Shaping a nanobody against an acyl carrier protein

The starting design is a nanobody that sits against a largely helical face of an acyl carrier protein from Streptomycetaceae, using its three binding loops (CDR1, CDR2 and CDR3) and part of its framework. The structures and binding effects described here all come from computation, and none has been measured.

Target sequence: MNHIHDEVRKFLIERGMPAEFADGDDLFAVGGLSSLMAMQIVTWVERHFDIPVRADDLRLTNFRSVESICAFIESRTSSLSVTTTGLR

Starting nanobody: DVQLVESGGGSVQAGGSLRLSCAASGRTSGISVMAWFRQAPGKEREFVVAINVNDGITSYADSVKGRFTISVDNAKDTVYLQMNSLKPEDTAVYYCAAVELDLKRGRLTRYWGLGTQVTVSS

Backbone model:
Amino acid sequence: MNHIHDEVRKFLIERGMPAEFADGDDLFAVGGLSSLMAMQIVTWVERHFDIPVRADDLRLTNFRSVESICAFIESRTSSLSVTTTGLR
Amino acid sequence: DVQLVESGGGSVQAGGSLRLSCAASGRTSGISVMAWFRQAPGKEREFVVAINVNDGITSYADSVKGRFTISVDNAKDTVYLQMNSLKPEDTAVYYCAAVELDLKRGRLTRYWGLGTQVTVSS
């Protein structure tokens, strides 16, 4: 029961992903919504988790699947607890 | 590189309308999405609307659905935001954004404009 995992899947299902997709599935496989979805995922992650997503973080390997998104969020929430009160 | 210039901001009474424009220039052929974000005083920047300039698919924040409309010109280098039925809570600096998505290289690049002020008086 990973709350980050459940929230990420819920967000994607609300944006039109079928409920049966696997956590490793490539979210940017062929489709007309890939670039719009990428922007929505990044924007949602920034706002929902209060994580700055910088130019160096804007790689599809960070956002290609539920697994990738969760790993990115987890790595940044550990760092975020150190920096969120001071700057940005 | 890509430069974005917003225009059309101003002051209106509640219930009024404004039309914002964002002109993209420079190396624009790789841009796949253009979008509007806004930031009210003391708040974080929030998503308003986006359009995929290649297929016309749009996505709107719930707070603006039915009131705001995004469109793009035939040359695919200018986007417009028609804002109708404006409310005081729409008061914000509105930022144009553009996204280049390179699936083969696995990269995203975001570009931001400088913003244009929209003020809605009750």

Residues are numbered sequentially along each chain, not by an antibody scheme. The binder's Val33, Ala35, Phe37, Phe47, Ala50 and Val99 gather around target Met39. In CDR3, Gly106 and Leu108 form backbone hydrogen bonds with target Leu60 and Leu58, while Arg110 pairs with target Glu46. Every replacement is made on the binder, and each mutant is built from and compared with the best design so far, the incumbent.

With Leu108Met and Arg110Lys, both in CDR3, the predicted affinity falls. In the incumbent, Leu108 rests against target Ala38, Leu58 and Leu60, and Arg110 supplements its salt bridge with a hydrogen bond to the backbone of target Val53. Methionine is more flexible than leucine, and lysine keeps the charge with fewer hydrogen-bond donors. Either could matter, but the mutant has no reliable pose to inspect.

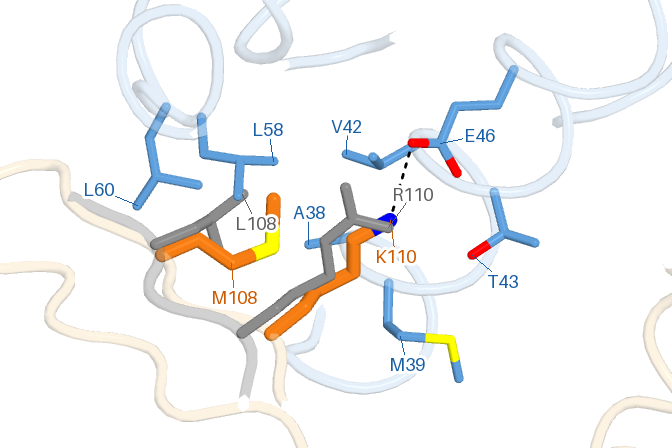
Leu108Met and Arg110Lys near target Ala38, Glu46, Leu58 and Leu60, with old side chains gray, new ones orange and target residues blue. Here and below, any dashes link polar atoms that lie close in one sampled model; some don't hold up in repeat predictions, and the text doesn't count them.

For Arg107Trp and Leu108Thr, computed binding is lower. Tryptophan removes a positive charge beside target Arg59 but adds bulk, while threonine offers a shorter, polar side chain to a hydrophobic patch. The mutant cannot be placed with confidence, so the cause stays open.

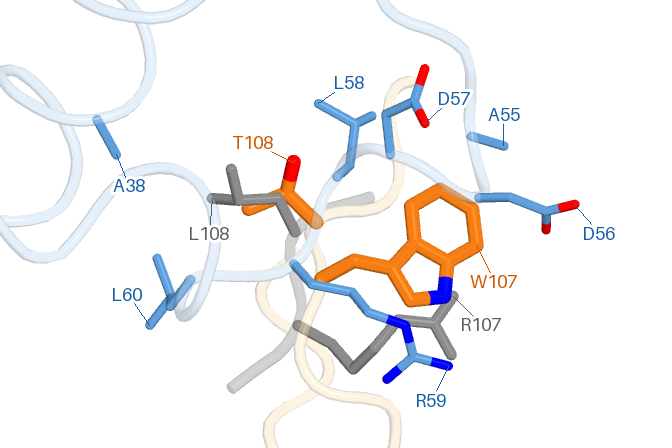
Arg107Trp and Leu108Thr laid onto the incumbent's pose, near target Ala38, Leu58, Arg59 and Leu60.

The mutant carrying Ser59Lys and Leu101Arg has decreased predicted affinity. Ser59 in CDR2 touches target Leu36 and hydrogen-bonds to target Gln40, and Leu101 in CDR3 lies against target Ser35 and Leu60. Long, positive side chains may suit these uncharged sites poorly, though their new positions are uncertain.

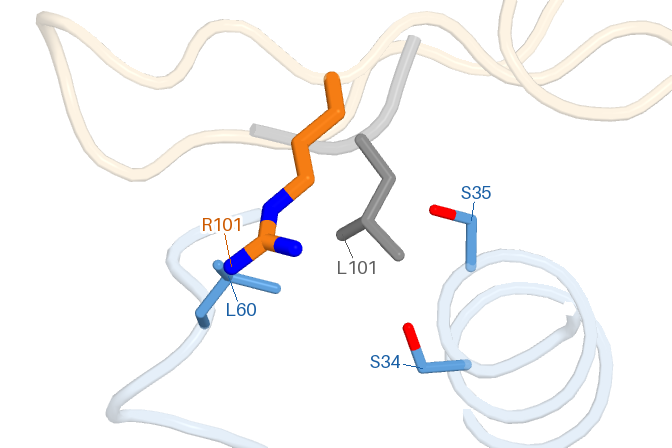
Leu101Arg beside target Ser34, Ser35 and Leu60.

The replacement Arg110Tyr is predicted to destabilize binding. No dependable pose emerges, but this change stands alone. Tyrosine cannot form arginine's salt bridge with target Glu46, which is a plausible reason for the loss.

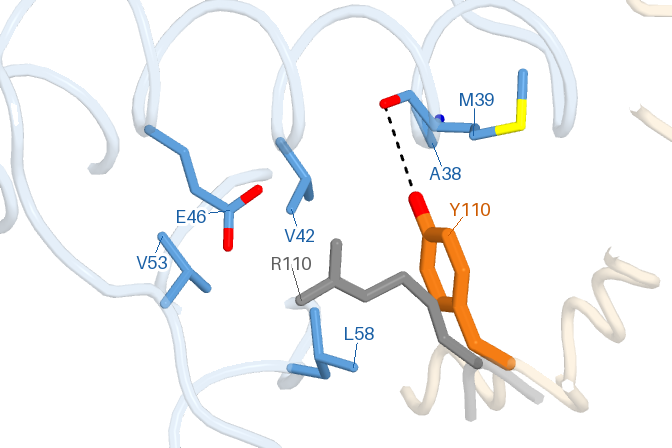
Arg110Tyr near target Val42, Glu46, Val53 and Leu58.

Versus the incumbent, Val99Tyr is expected to bind better. This CDR3 position contacts target Met39 both before and after, although the binder's Ala35 loses its own contact with that residue. An aromatic ring offers a broad face to methionine's polarizable, sulfur-containing side chain, which may explain the gain. Val99Tyr is carried forward.

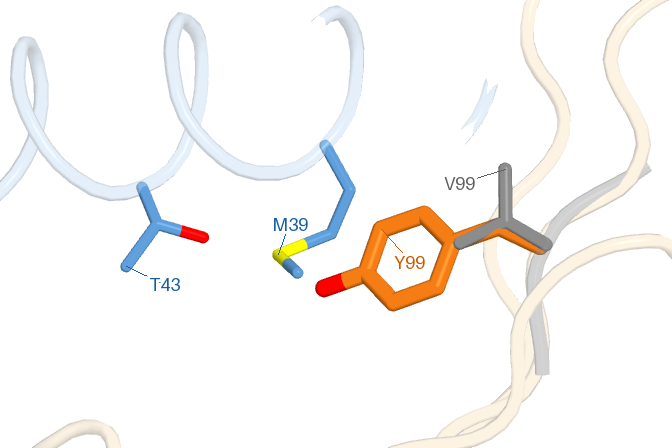
Val99Tyr beside target Met39 and Thr43.

With Ser32Asp and Ser59Gly, modelled affinity stays about where it was. Position 32 in CDR1 trades a hydrogen bond to target Ser35 for simple packing, and glycine gives up the bond to target Gln40. These serine bonds appear dispensable here, but without a gain the incumbent stays.

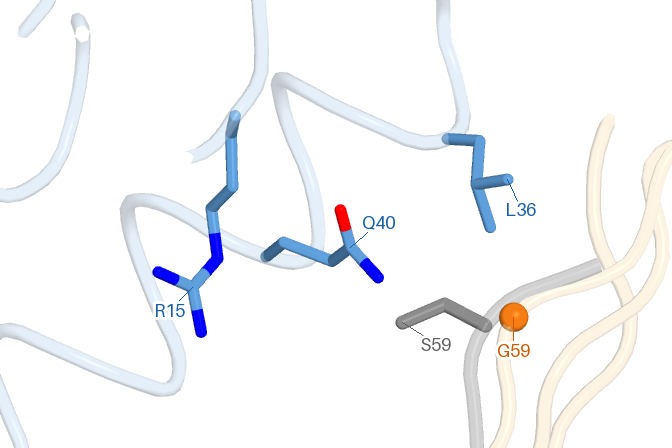
Ser59Gly near target Arg15, Leu36 and Gln40.

For Asn52Thr, Ile57Ala, Leu103Met and Leu108Thr, predicted binding is far lower. Asn52 and Ile57 in CDR2 only graze the target, whereas Leu103 in CDR3 leans on target Phe28 and Leu108 on target Ala38 and Leu58. Thr108 is again a suspect, but the accompanying changes and an unsettled pose prevent assigning blame.

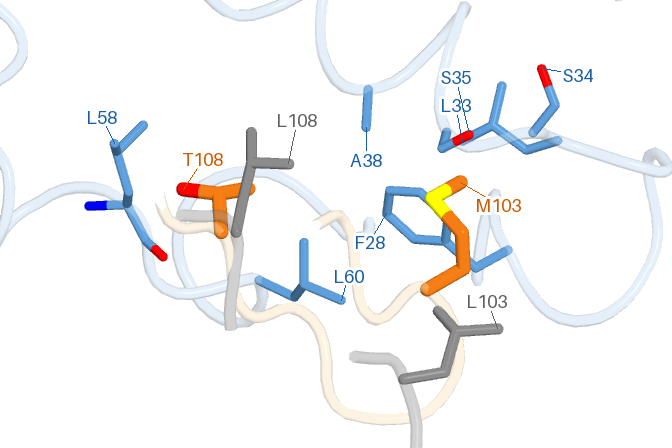
Leu108Thr and Leu103Met laid onto the incumbent's pose, near target Phe28, Ala38, Leu58 and Leu60.

The mutant combining Leu101Ser and Leu108Val has sharply decreased computed affinity. The two leucines cover target Ser35, Ala38, Leu58 and Leu60 between them. Shortening both probably leaves this mostly nonpolar surface underfilled, although no trustworthy pose confirms it.

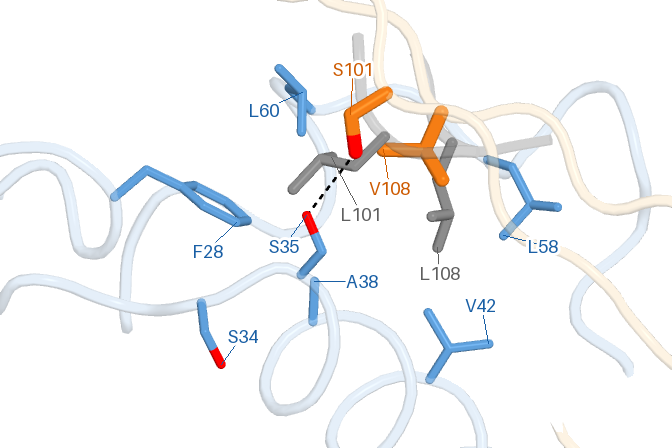
Leu101Ser and Leu108Val near target Ser35, Ala38, Leu58 and Leu60.

The replacement Arg107Val is predicted to be roughly neutral. Valine removes the like charge near target Arg59 but only brushes that stretch of the target. Relieving the repulsion seems insufficient by itself, and the change is not kept at this step.

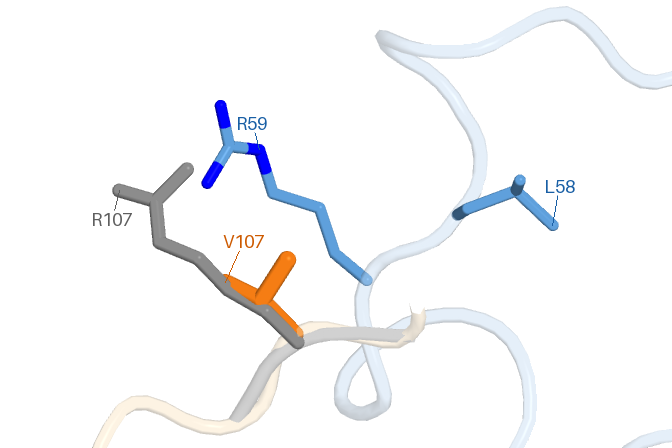
Arg107Val beside target Leu58 and Arg59.

Versus the incumbent, the mutant with Tyr99Phe, Leu101Tyr, Arg107Glu and Arg110His is expected to bind far worse. Glutamate could in principle attract target Arg59, but histidine is short and mostly uncharged, a poor substitute opposite target Glu46. Tyrosine may also crowd the site of Leu101. The pose is too uncertain to separate these effects.

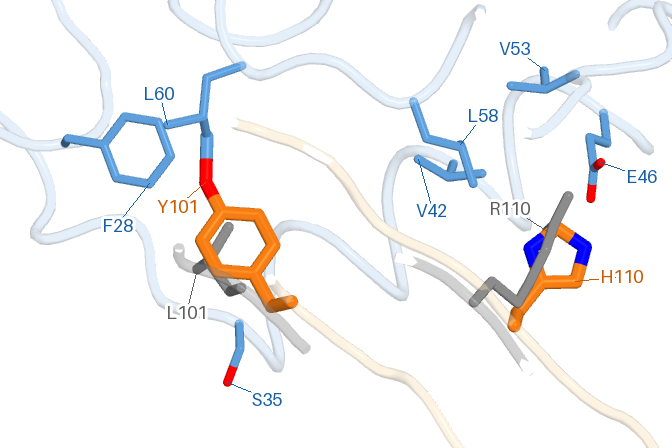
Leu101Tyr and Arg110His near target Ser35, Glu46, Val53 and Leu60.

With Ser32Gly, Asn52Gln, Thr58Asn and Ser59Thr, predicted affinity is essentially unchanged. Hydrogen bonds to target Ser35 and Gln40 disappear, Gln52 makes a new one to target Ser34, and position 58 loses a faint contact with target Leu36. These CDR1 and CDR2 changes may offset one another, and none is retained.

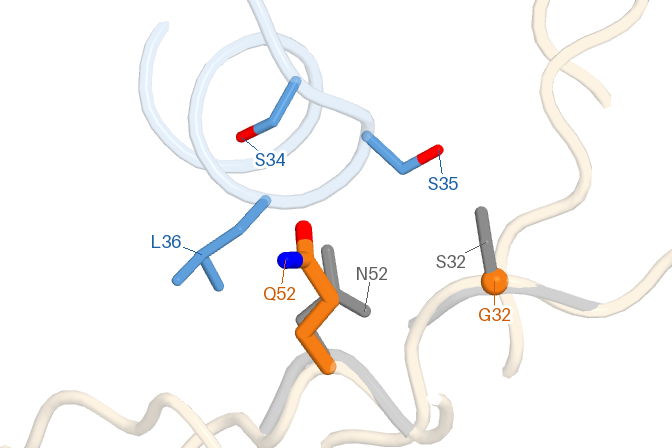
Asn52Gln and Ser32Gly beside target Ser34, Ser35 and Leu36.

For Ala50Trp and Leu108Ile, modelled binding is much lower. Ala50 in CDR2 scarcely reaches the target, while tryptophan presses against target Leu36, Met39 and Gln40. Meanwhile, the binder's Phe47 loses target Met39 and its Ser59 loses the bond to target Gln40. Ile108 keeps leucine's contacts and adds target Leu60. Crowding by tryptophan is thus the likelier cause, though unproven: new contacts can come at the expense of existing ones.

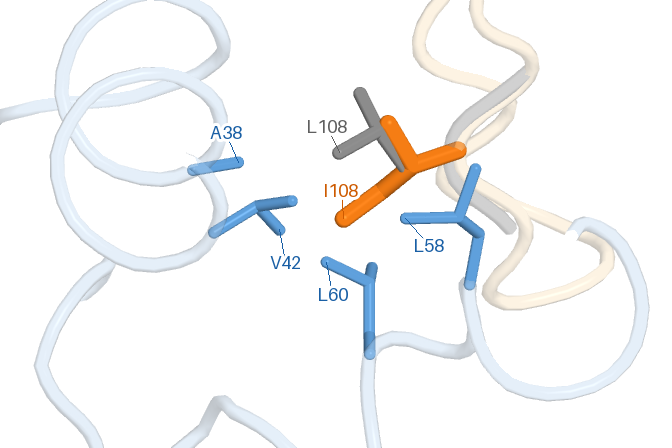
Leu108Ile among target Ala38, Val42, Leu58 and Leu60.

The mutant Arg110Ser has greatly decreased predicted affinity. Serine loses both the salt bridge to target Glu46 and the hydrogen bond to the backbone of target Val53, and merely skims target Leu58. New packing between the binder's Arg107 and target Arg59 does not compensate. The site appears to need arginine's reach and charged head.

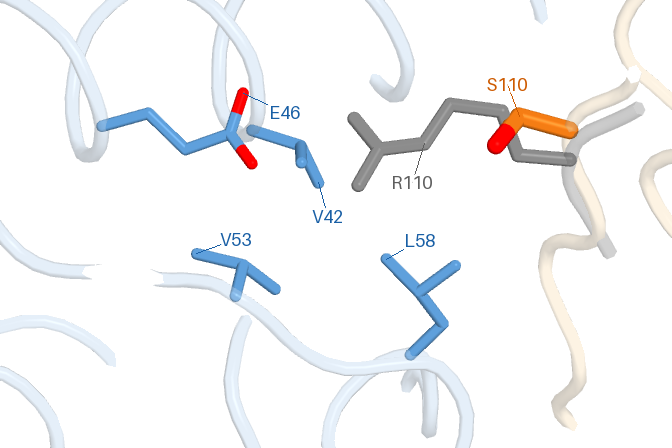
Arg110Ser near target Val42, Glu46, Val53 and Leu58.

Together, Val33Trp, Thr58Phe, Leu101Arg and Gly106Leu are predicted to destabilize binding severely. In the incumbent, Val33 in CDR1 fits against target Ser35 and Leu36, and Gly106 bonds to the backbone of target Leu60. Every replacement adds bulk, so crowding is plausible, but there is no convincing pose to show it.

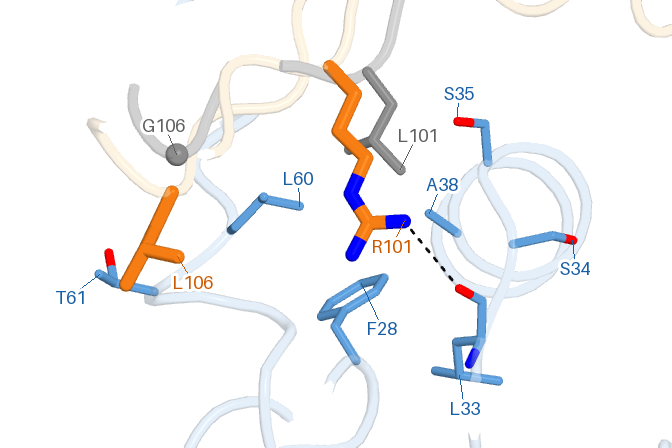
Gly106Leu and Leu101Arg near target Phe28, Ser35, Leu60 and Thr61.

Versus the incumbent, Tyr99Phe with Arg107Val is expected to bind about equally well. Phenylalanine still covers target Met39 and valine meets target Arg59, while the binder's Leu108 loses contact with target Ala38. This suggests that the ring at position 99 matters more than its hydroxyl. The incumbent keeps Tyr99 and Arg107.

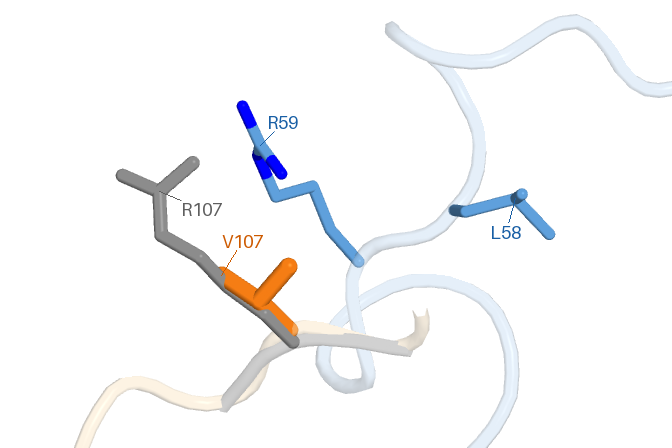
Arg107Val next to target Leu58 and Arg59.

With Ser32Leu and Tyr99Val, computed affinity falls steeply. Valine undoes the earlier aromatic replacement at target Met39, and leucine's side chain cannot hydrogen-bond to target Ser35. Since aspartate and glycine mutants tolerate losing that bond, any cost from leucine more likely reflects its nonpolar bulk. The mutant's placement is unresolved.

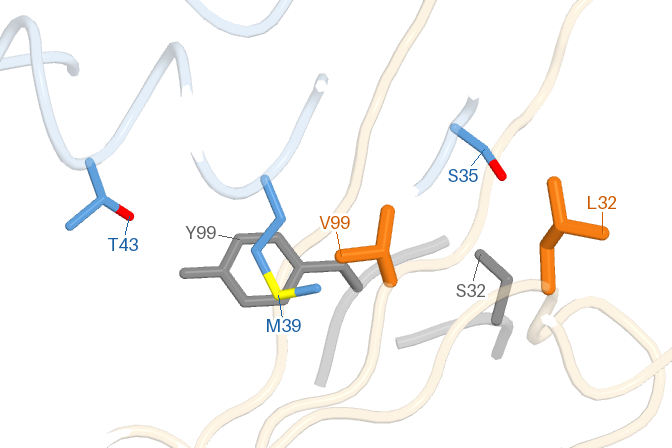
Tyr99Val and Ser32Leu near target Ser35, Met39 and Thr43.

For Asn52Glu and Thr109Tyr, predicted binding is higher. Glu52 lightly touches target Ser35, as asparagine does, and also target Leu36, while position 109 in CDR3 has no lasting target contact in either form. Direct contacts therefore do not explain the gain. The effect may be indirect: Arg107 gains a hydrogen bond to the backbone of target Leu58 and packing against target Arg59, and Arg110 settles onto target Leu58. Both replacements are carried forward.

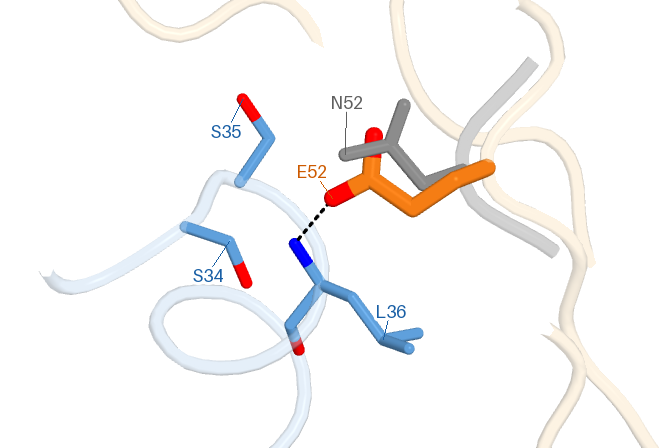
Asn52Glu beside target Ser34, Ser35 and Leu36.

The mutant with Ser32Asp, Asn54Ser, Glu100His and Arg107Val has increased modelled affinity. Asp32 keeps the hydrogen bond to target Ser35 and adds packing there. Val107 gives up bonds to the backbone of target Ala55 and Leu58, but stays against target Arg59 without the repulsion. Positions 54 in CDR2 and 100 in CDR3 make no consistent contact before or after. Ser32Asp and Arg107Val each appear in earlier neutral mutants, so the gain may depend on context or on the other replacements. All four join the incumbent.

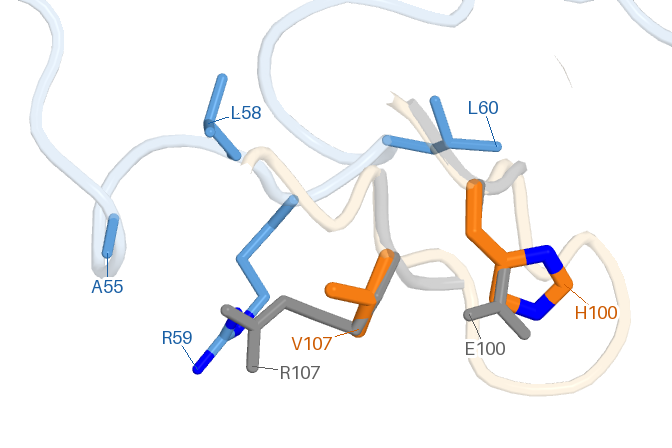
Arg107Val and Glu100His with target Ala55, Leu58, Arg59 and Leu60.

The pair Leu101Ile and Leu108Val is predicted to destabilize binding. Ile101 holds target Ser35 and Leu60 but loses target Phe28. Val108 keeps its backbone bond and packing with target Leu58 but exchanges target Ala38 for Leu60, and the binder's Asp32 loses its hydrogen bond. Side chains that branch next to the backbone seem to fit less well here, and the pair is dropped.

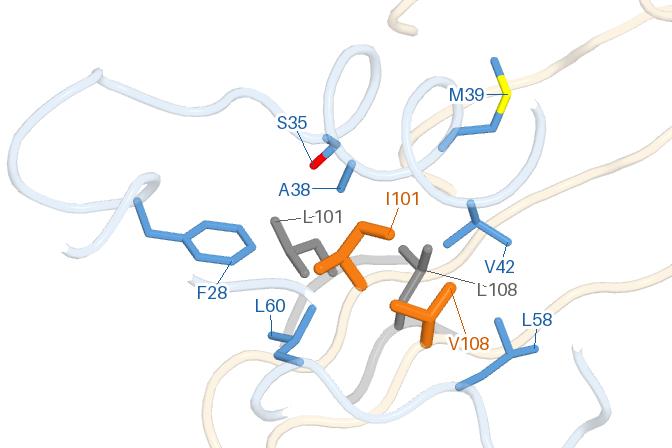
Leu101Ile and Leu108Val near target Phe28, Ser35, Ala38, Leu58 and Leu60.

The best design overall carries Ser32Asp, Asn52Glu, Asn54Ser, Val99Tyr, Glu100His, Arg107Val and Thr109Tyr. It is predicted to bind far better than the starting nanobody, through a confidently modelled interface.

Final nanobody: DVQLVESGGGSVQAGGSLRLSCAASGRTSGIDVMAWFRQAPGKEREFVVAIEVSDGITSYADSVKGRFTISVDNAKDTVYLQMNSLKPEDTAVYYCAAYHLDLKRGVLYRYWGLGTQVTVSS

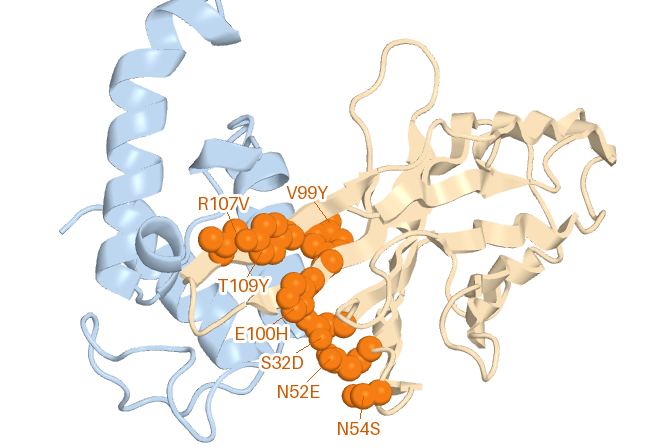
The final complex, with the target pale blue, the binder pale orange and side chains that differ from the start as orange spheres.

Against this target, the predictions favor an interface carried mainly by CDR3. They favor an aromatic ring at binder position 99, which joins Phe47 on target Met39, and arginine at 110 to reach target Glu46 and the backbone of target Val53. Single replacements support both preferences. They also favor leucines at 101 and 108 over target Phe28, Ala38, Leu58 and Leu60, with the backbone bonds of Gly106 and Leu108 intact. Every mutant altering either leucine fares worse, though none changes one in isolation.

The edges are more permissive. The best design uses Asp32, Glu52 and Ser59 to hydrogen-bond with target Ser35, the backbone of target Leu36 and target Gln40, respectively, and sets an uncharged Val107 against target Arg59. The predictions argue against replacing Arg110, against shortening, rebranching or adding polarity to the two leucines and, more tentatively, against bulky side chains at binder positions 32, 33, 50 and 106.